# Editing a helical minibinder against a bacterial SnoaL-like protein

A phenylalanine ends the chain of the target, a bacterial SnoaL-like domain-containing protein, and brings an aromatic ring to a site that also includes proline-bearing loops and several acidic residues.

Target sequence: MKASVINQNSANETLIRELYRIAEEQDTQGFVDLFAEDGYFWDVSAGTKYYGQDIGKTVDVYATAFPDMHRELYDLYVLENENTVVVELSLNGTHKGPLELPSGTIPATNKTMQTPCCDVFKIENGKIKSFHCYTAATILLGQLGIF

Starting binder, 90 residues: SDDRGLSPEERRERRKEERQQRRQQEYRQQLAALAEASGGGSVAAVEAGQMASFLRGLIRIIEQNAPDPNDPAVQKRLAFLRSRLREAEQ

Backbone model:
Amino acid sequence: MKASVINQNSANETLIRELYRIAEEQDTQGFVDLFAEDGYFWDVSAGTKYYGQDIGKTVDVYATAFPDMHRELYDLYVLENENTVVVELSLNGTHKGPLELPSGTIPATNKTMQTPCCDVFKIENGKIKSFHCYTAATILLGQLGIF
Amino acid sequence: SDDRGLSPEERRERRKEERQQRRQQEYRQQLAALAEASGGGSVAAVEAGQMASFLRGLIRIIEQNAPDPNDPAVQKRLAFLRSRLREAEQ
């Protein structure tokens, strides 16, 4: 019987849509709780991986910099046999607070971000094992007036 | 207080707004403390200093990671960023 495989893929999509809902609410601990104990968030553009409670910094930094942050999901792809979800989206908001990046902090510019992003998730036992975030950082910095 | 029943969605939105307000208040408090610590400097001066520090860091990263530091494209980018740094230091 193969019903469990089909249900697991639907569960994977449900998990990832729940992650974005929690992120939209800027619920940092709820976001962390969706990850496996040894799971991680990789900010690929920044070259930084976050584990455990430090995963919450990925919500807090952007929530502080962009209090009105909104993620517009364009497409969500479920790779049924790979426990993988891929999402194409944009990160949107007005830069009203400090944005802490590896090269330093960008103070509020009051400029608007609409930055393309691709998120790749691997899921294991109903939890996120890895979240690779490919933010178009050059576009973001250009929109904030750095470039 | 006048207890109105909120929908689950209305309660989630209120919690989000409360988190946002706390984050904004913490940021404003941090800026005010930094301005006071700098001898009564303005919040604007603190923010200009933050931008300058970020630009110095970005310039350093480019200098340390460019495959050919003498590449004209790299030097043009650095010149632009250094001009932005001078503006932030004013």

At the start, binder helix 1 met the target's polar stretch from Glu24 to Thr28 and reached to Pro98. Helix 2 lay against the target's Leu101 to Pro107 segment and Ile146, while helix 3 met the tail ending in Phe147. All structures and effects described here were predicted by computer, and no binding was measured. Each candidate was compared with the reference, meaning the best design up to that point.

## 1. E47D+R84K

With E47D+R84K, the modelled interface deteriorated sharply. Binder Glu47 had rested on target Pro107, and binder Arg84 had hydrogen-bonded to the backbone of target Gly145. Both edits kept the charge but shortened the side chain, so reach may have mattered, although the candidate could not be placed reliably enough to tell.

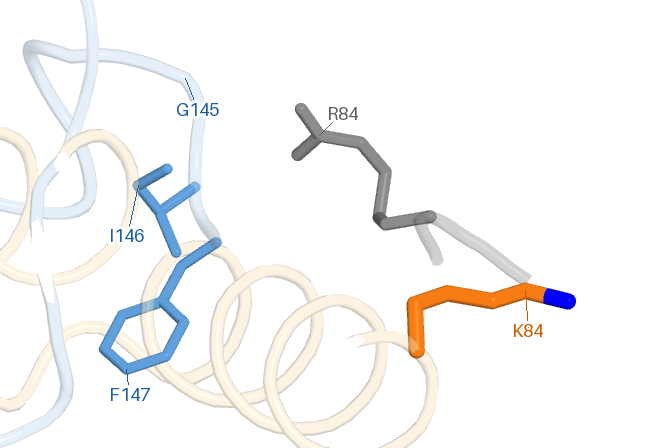
R84K overlaid on the reference pose near target Gly145, Ile146 and Phe147, with the old side chain gray, the new one orange and target residues blue. Dashes in these pictures mark polar contacts in a single prediction; some don't hold up in repeat predictions, and the text doesn't count them.

## 2. R12K+Y27L

R12K+Y27L was predicted to bind more weakly. In the reference, binder Arg12 formed a salt bridge with target Glu25, and binder Tyr27 lay against target Pro98. Aromatic rings stack well on proline, so leucine may have been a poor substitute, but the new contacts were uncertain.

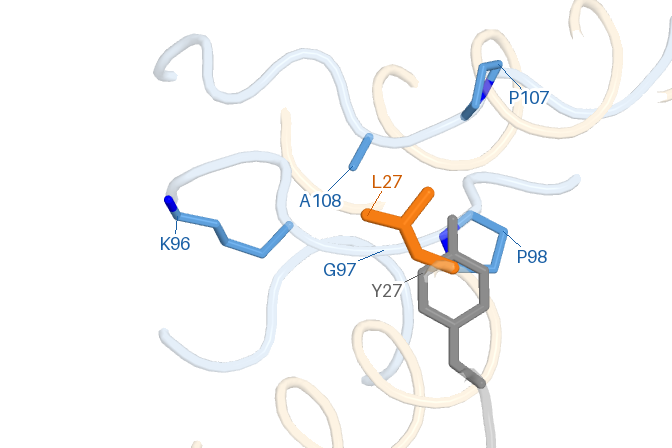
Y27L overlaid on the reference pose beside target Lys96, Gly97 and Pro98.

## 3. Q50Y+L81T

The modelled interface deteriorated with Q50Y+L81T. Binder Gln50 had fitted against target Thr105 and Pro107, while binder Leu81 grazed target Ile146. No dependable pose emerged to show whether the bulkier tyrosine or the polar, less helix-friendly threonine was responsible.

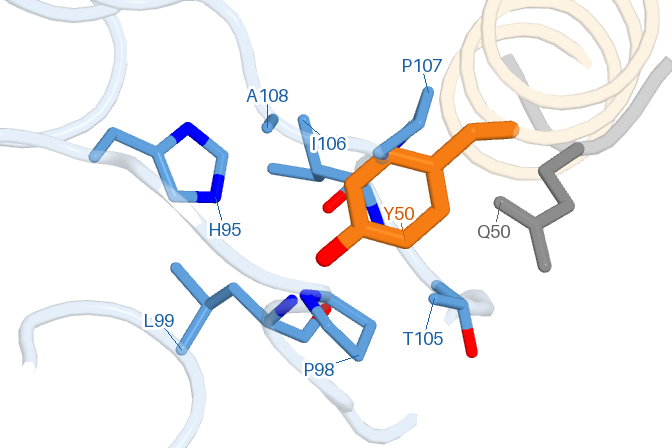
Q50Y overlaid on the reference pose near target Thr105, Ile106 and Pro107.

## 4. R23A+R84G

Weaker binding was predicted for R23A+R84G. Binder Arg23 had hydrogen-bonded to target Gln26 and Thr28 and paired with target Asp60, none of which an alanine side chain can do. Glycine removed the side chain that reached target Gly145 and may also have loosened helix 3. The resulting pose was uncertain.

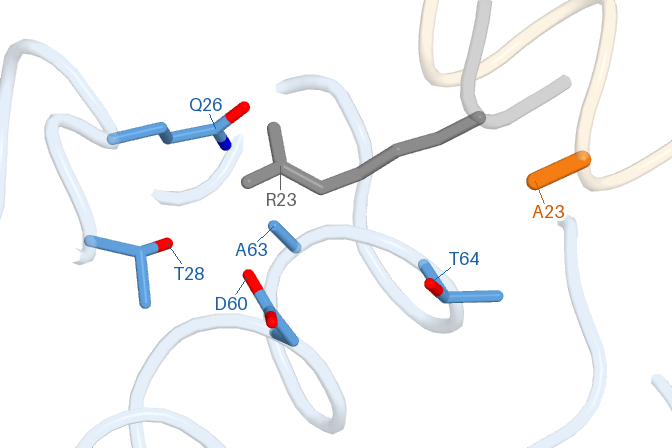
R23A among target Gln26, Thr28, Asp60 and Ala63.

## 5. Q30E+G57N

Q30E+G57N left predicted binding about the same, and neither edit was kept. Binder position 30 had no lasting target contact before or after. Binder Asn57 added a hydrogen bond to the backbone of target Ser103, but such a bond may gain little when it merely replaces one with water.

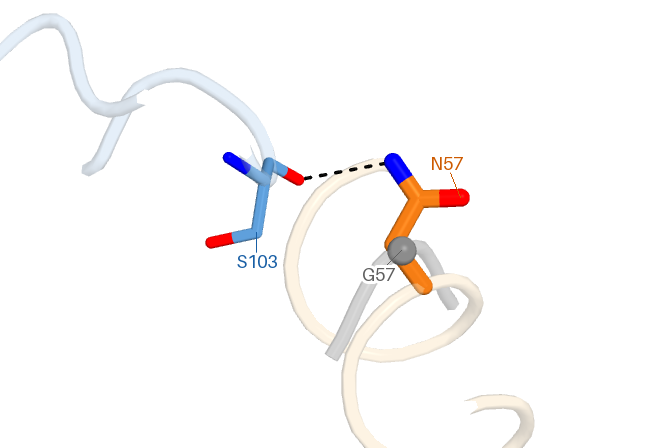
G57N beside target Ser103.

## 6. K16R+R77K

The modelled interface held level with K16R+R77K, so the reference stayed. Binder Arg16 kept the lysine's contacts with target Glu24, Glu25 and Gln26 and added a hydrogen bond to the backbone of target Met69. Binder Lys77 settled against target Phe147, which arginine had only brushed. These extra contacts brought no clear benefit.

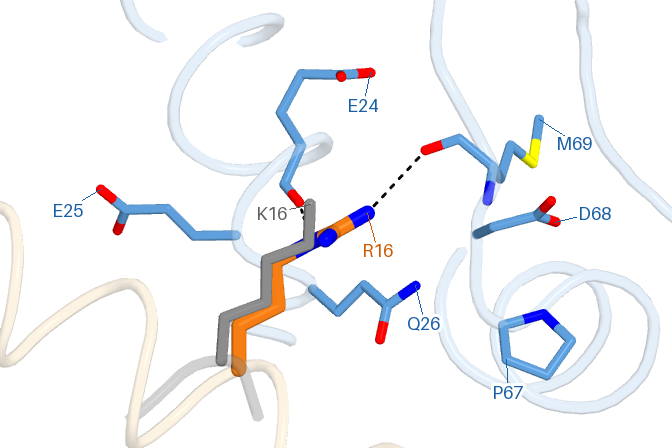
K16R near target Glu24, Glu25, Gln26 and Met69.

## 7. F54H+F80Y

The candidate carrying F54H+F80Y was predicted to bind more weakly. Binder Phe54 had covered a largely nonpolar patch including target Leu101, Ile106 and Ile146, and binder Phe80 had met target Phe147. Both rings became more polar, which plausibly suited this surface less, though no trustworthy pose was available to check.

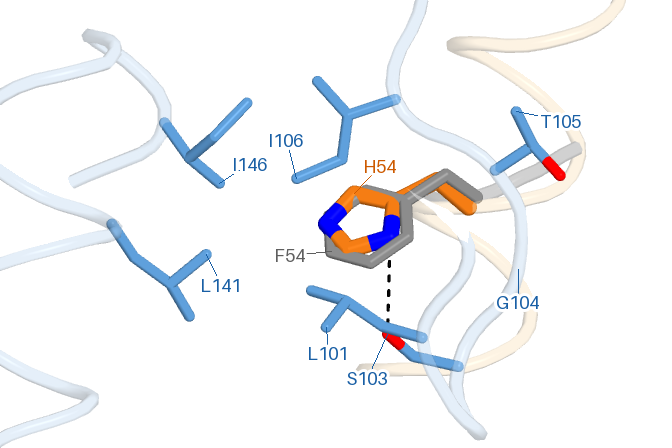
F54H among target Leu101, Ile106, Leu141 and Ile146.

## 8. Q50A+S53A

Q50A+S53A made the modelled interface deteriorate. Binder Ser53 had made no stable contact, whereas binder Gln50 had leaned on target Thr105 and Pro107. Losing that packing is a plausible cause, but the edits were not separated and the binder's placement became unclear.

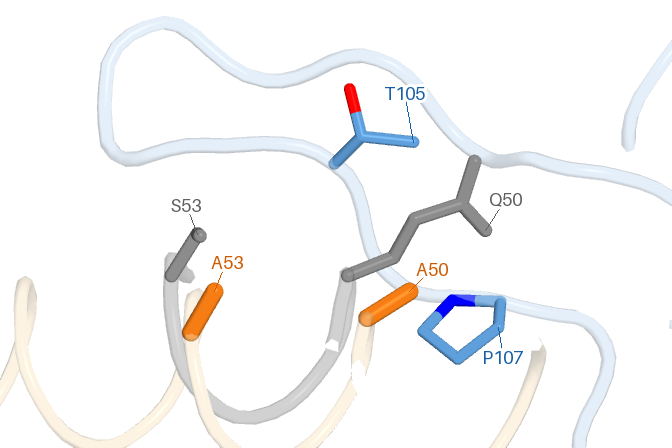
Q50A+S53A near target Thr105 and Pro107.

## 9. F80S+L81V

With F80S+L81V, the modelled interface improved, and this candidate became the reference. Binder Ser80 only skimmed the target's tail, but binder Val81 now packed against target Phe147. On helix 2, Leu55 gained contact with target Ile146 while Phe54 lost target Ser103. Repacking around the tail may have outweighed the loss of the ring.

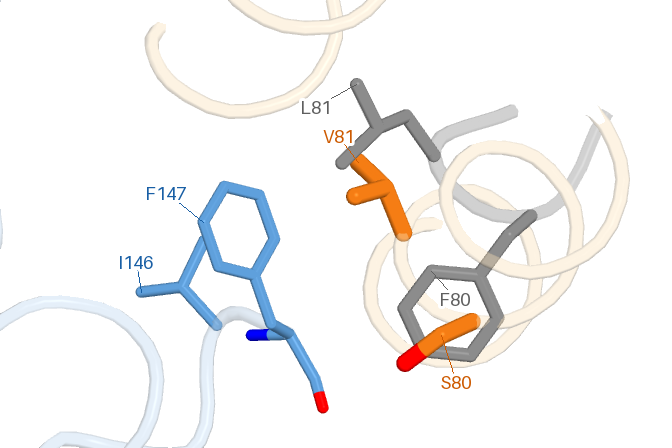
F80S+L81V beside target Ile146 and Phe147.

## 10. Y27W+E47Q

Much weaker binding was predicted for Y27W+E47Q. Binder Tyr27 and Glu47 had rested on target Pro98 and Pro107, respectively. One edit enlarged a ring and the other removed a charge, and without a reliable pose the contacts could not explain the drop.

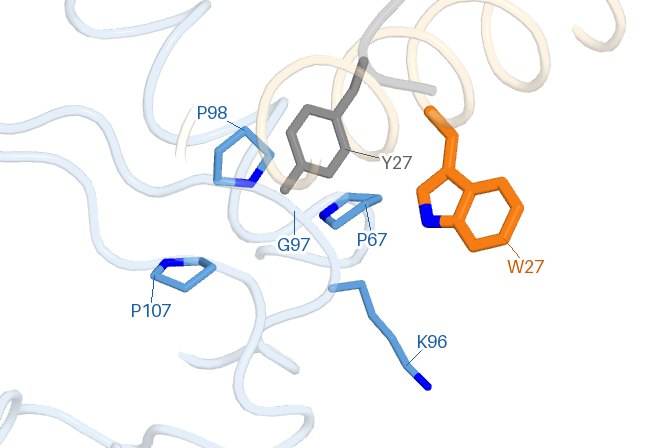
Y27W overlaid on the reference pose near target Pro67, Gly97 and Pro98.

## 11. Q20R+R23H

Q20R+R23H was predicted to bind more weakly. Binder Gln20 had hydrogen-bonded to target Gln26 and the backbone of target Pro67. Histidine, shorter than arginine and mostly neutral, probably could not sustain the salt bridge from binder position 23 to target Asp60, although the new arrangement was unresolved.

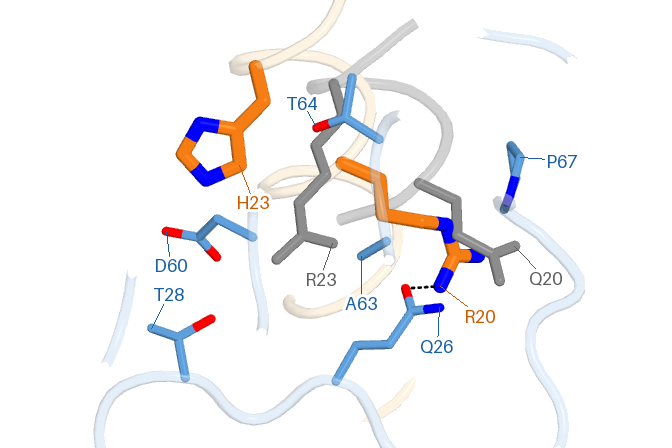
Q20R+R23H among target Gln26, Thr28, Asp60 and Pro67.

## 12. E63L+S80F

Tighter binding was predicted for E63L+S80F, and both edits were carried forward. The restored binder Phe80 covered target Gly145, Ile146 and Phe147. Binder Val81 lost its contact with target Phe147, but binder Ile62 now met that residue and binder Arg77 hydrogen-bonded to its backbone.

Fuller enclosure of the tail may explain the gain. Binder position 63 had no persistent target contact in either form, though leucine could have helped indirectly.

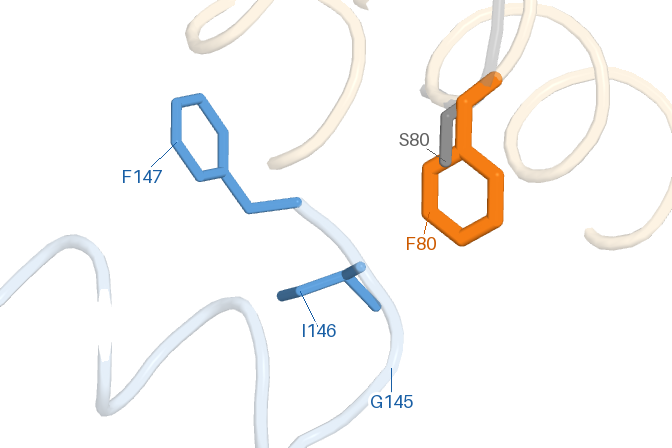
S80F beside target Gly145, Ile146 and Phe147.

## 13. Y27W+I61M

The modelled interface improved greatly with Y27W+I61M, which became the reference. Where tyrosine had met only target Pro98, binder Trp27 also spanned target Thr64 and Gly97. Binder Met61, like the isoleucine before it, made no lasting contact. Binder Arg19 gained a salt bridge to target Asp27, while some helix 1 hydrogen bonds to target Gln26 disappeared.

The broader ring plausibly helped, but it cannot take sole credit. The same edit fared badly in candidate 10, so its partner edit or the surrounding sequence apparently mattered.

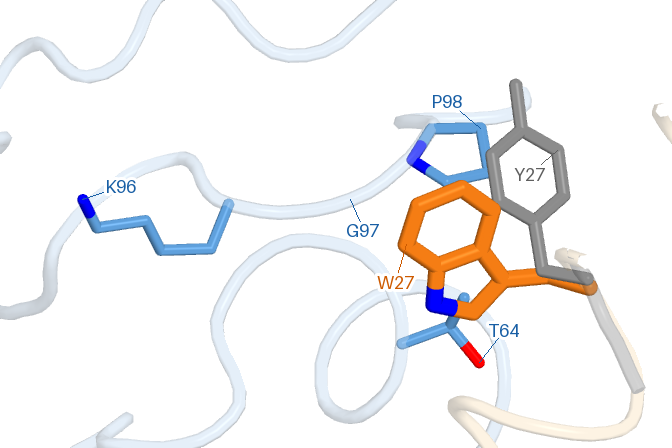
Y27W beside target Thr64, Gly97 and Pro98.

## 14. Q20K+F80Y

Predicted binding was essentially unchanged by Q20K+F80Y, which was not kept. Binder Lys20 touched target Pro67 without the former hydrogen bond, while binder Tyr80 gained one to the backbone of target Gly145 and stayed against target Ile146 and Phe147. Packing on target Gln26 and Leu101 diminished elsewhere, so gains and losses may have cancelled. The tolerance of tyrosine here pointed to F54H as the likelier problem in candidate 7.

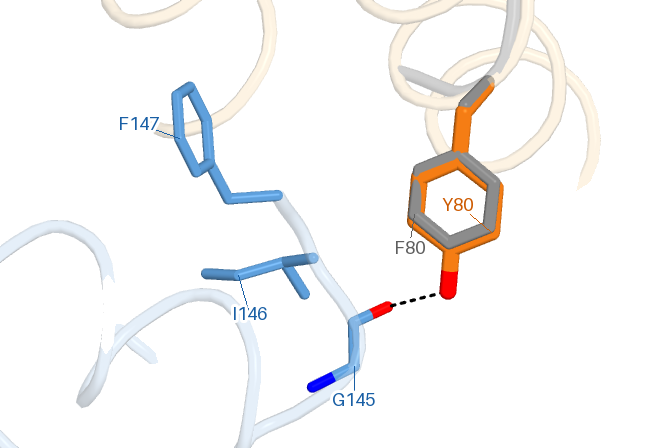
F80Y beside target Gly145, Ile146 and Phe147.

## 15. R19N+M51W

R19N+M51W caused the modelled interface to deteriorate severely. Binder Arg19 had linked target Asp27 and the backbone of target Glu25, and binder Met51 had nestled among target Ile106, Pro107 and Ile146. Asparagine lacks arginine's charge and reach, and rigid tryptophan may not fit where methionine bends. The pose was too uncertain to test either idea.

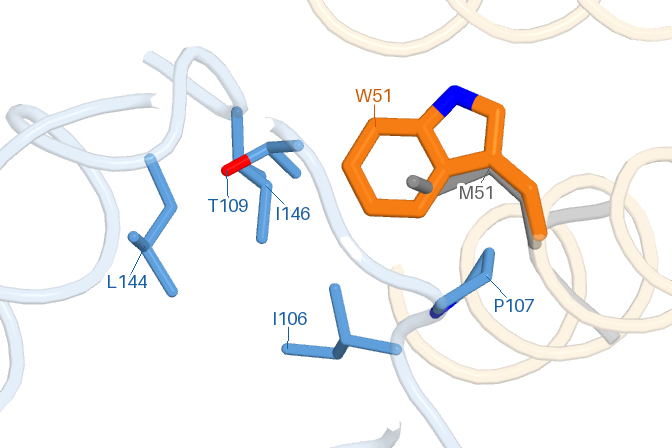
M51W among target Ile106, Pro107 and Ile146.

## 16. R12L+R23S

R12L+R23S was predicted to bind far more weakly. Binder Leu12 still touched target Glu25 but could form no salt bridge. Binder Ser23 merely grazed target Thr64, giving up the bonds to target Gln26, Thr28 and Asp60, and binder Arg19 lost its hold on target Asp27. New packing of binder Gln20 on target Pro67 apparently could not offset the lost charge pairing.

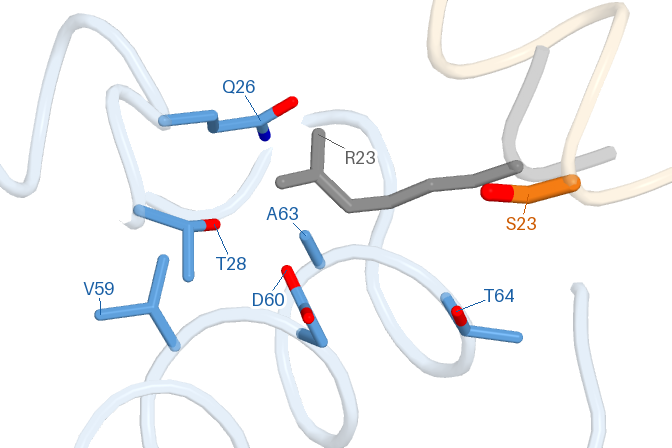
R23S among target Gln26, Thr28, Asp60 and Thr64.

## 17. K16Y+E47I

Under K16Y+E47I, the modelled interface deteriorated steeply. Binder Lys16 had hydrogen-bonded to the backbone of target Glu24, and tyrosine removed a positive charge from that acidic area. No credible pose remained. Every candidate that altered binder Glu47, next to target Pro107, had fared much worse, though always with a second edit present.

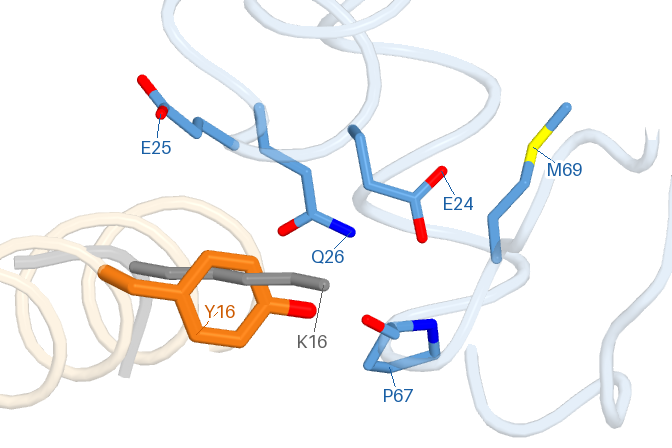
K16Y overlaid on the reference pose near target Glu24, Glu25 and Gln26.

## 18. I62E+R77S

Far weaker binding was predicted for I62E+R77S. Binder Ile62 and Arg77 had both pressed against target Phe147, which their replacements hardly reached. The hydrogen bond to its backbone vanished, the binder shifted, and binder Phe80 lost target Gly145. Glutamate is probably a poor neighbour for a nonpolar ring, and serine too short to stand in for arginine.

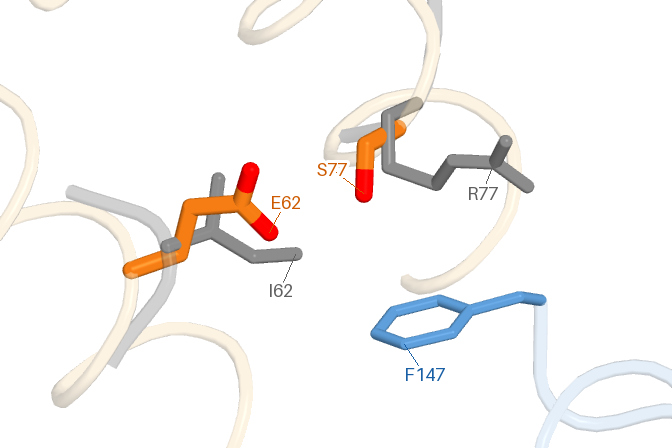
I62E+R77S around target Phe147.

## 19. M51Q+R77K

The modelled interface deteriorated greatly with M51Q+R77K, and the binder could not be placed with confidence. Glutamine put a polar amide where binder Met51 had met target Ile106, Pro107 and Ile146. That is the likelier cause, since R77K was tolerated in candidate 6, although binder Arg77 had since acquired a hydrogen bond to target Phe147.

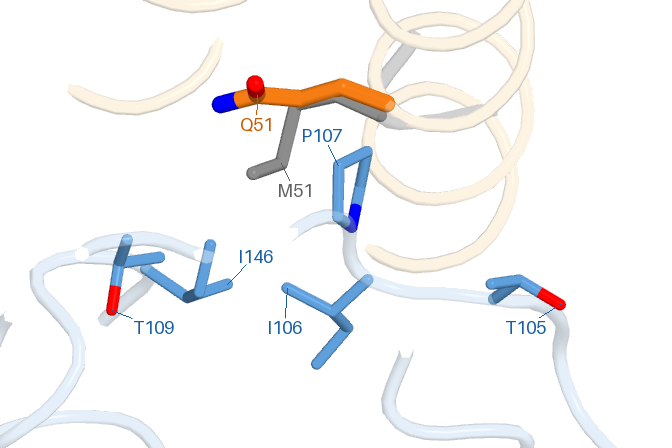
M51Q among target Ile106, Pro107 and Ile146.

## The final design

Candidate 13 was the best overall. It differed from the start by Y27W+I61M+E63L+L81V, had a confidently modelled interface, and was predicted to bind much more tightly.

Final sequence: SDDRGLSPEERRERRKEERQQRRQQEWRQQLAALAEASGGGSVAAVEAGQMASFLRGLIRMILQNAPDPNDPAVQKRLAFVRSRLREAEQ

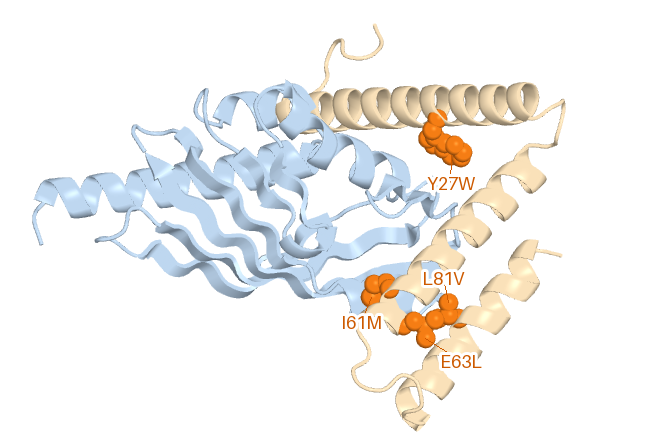
The final complex, with the target pale blue, the binder pale orange and side chains that differ from the start as orange spheres.

## What this target wants from a binder

Along helix 1, the predictions favored long, positively charged side chains. Binder Arg12, Arg19 and Arg23 paired with target Glu25, Asp27 and Asp60, respectively, and either lysine or arginine served at position 16. They also favored an aromatic ring at binder position 27 over target Pro98, with tryptophan in the best design.

On helix 2, they favored flexible, nonpolar Met51 and aromatic Phe54 against target Ile106 and Ile146, with binder Glu47 and Gln50 retained nearby. The target's tail was best accommodated by binder Leu55, Leu58, Ile62 and Arg77, together with phenylalanine or tyrosine at position 80.

The predictions argued against shortening the helix 1 interface arginines, replacing binder Glu47 or Gln50, enlarging binder Met51, and putting polar groups at binder positions 51, 54 or 62. Because the edits came in pairs, each of these preferences remains an inference.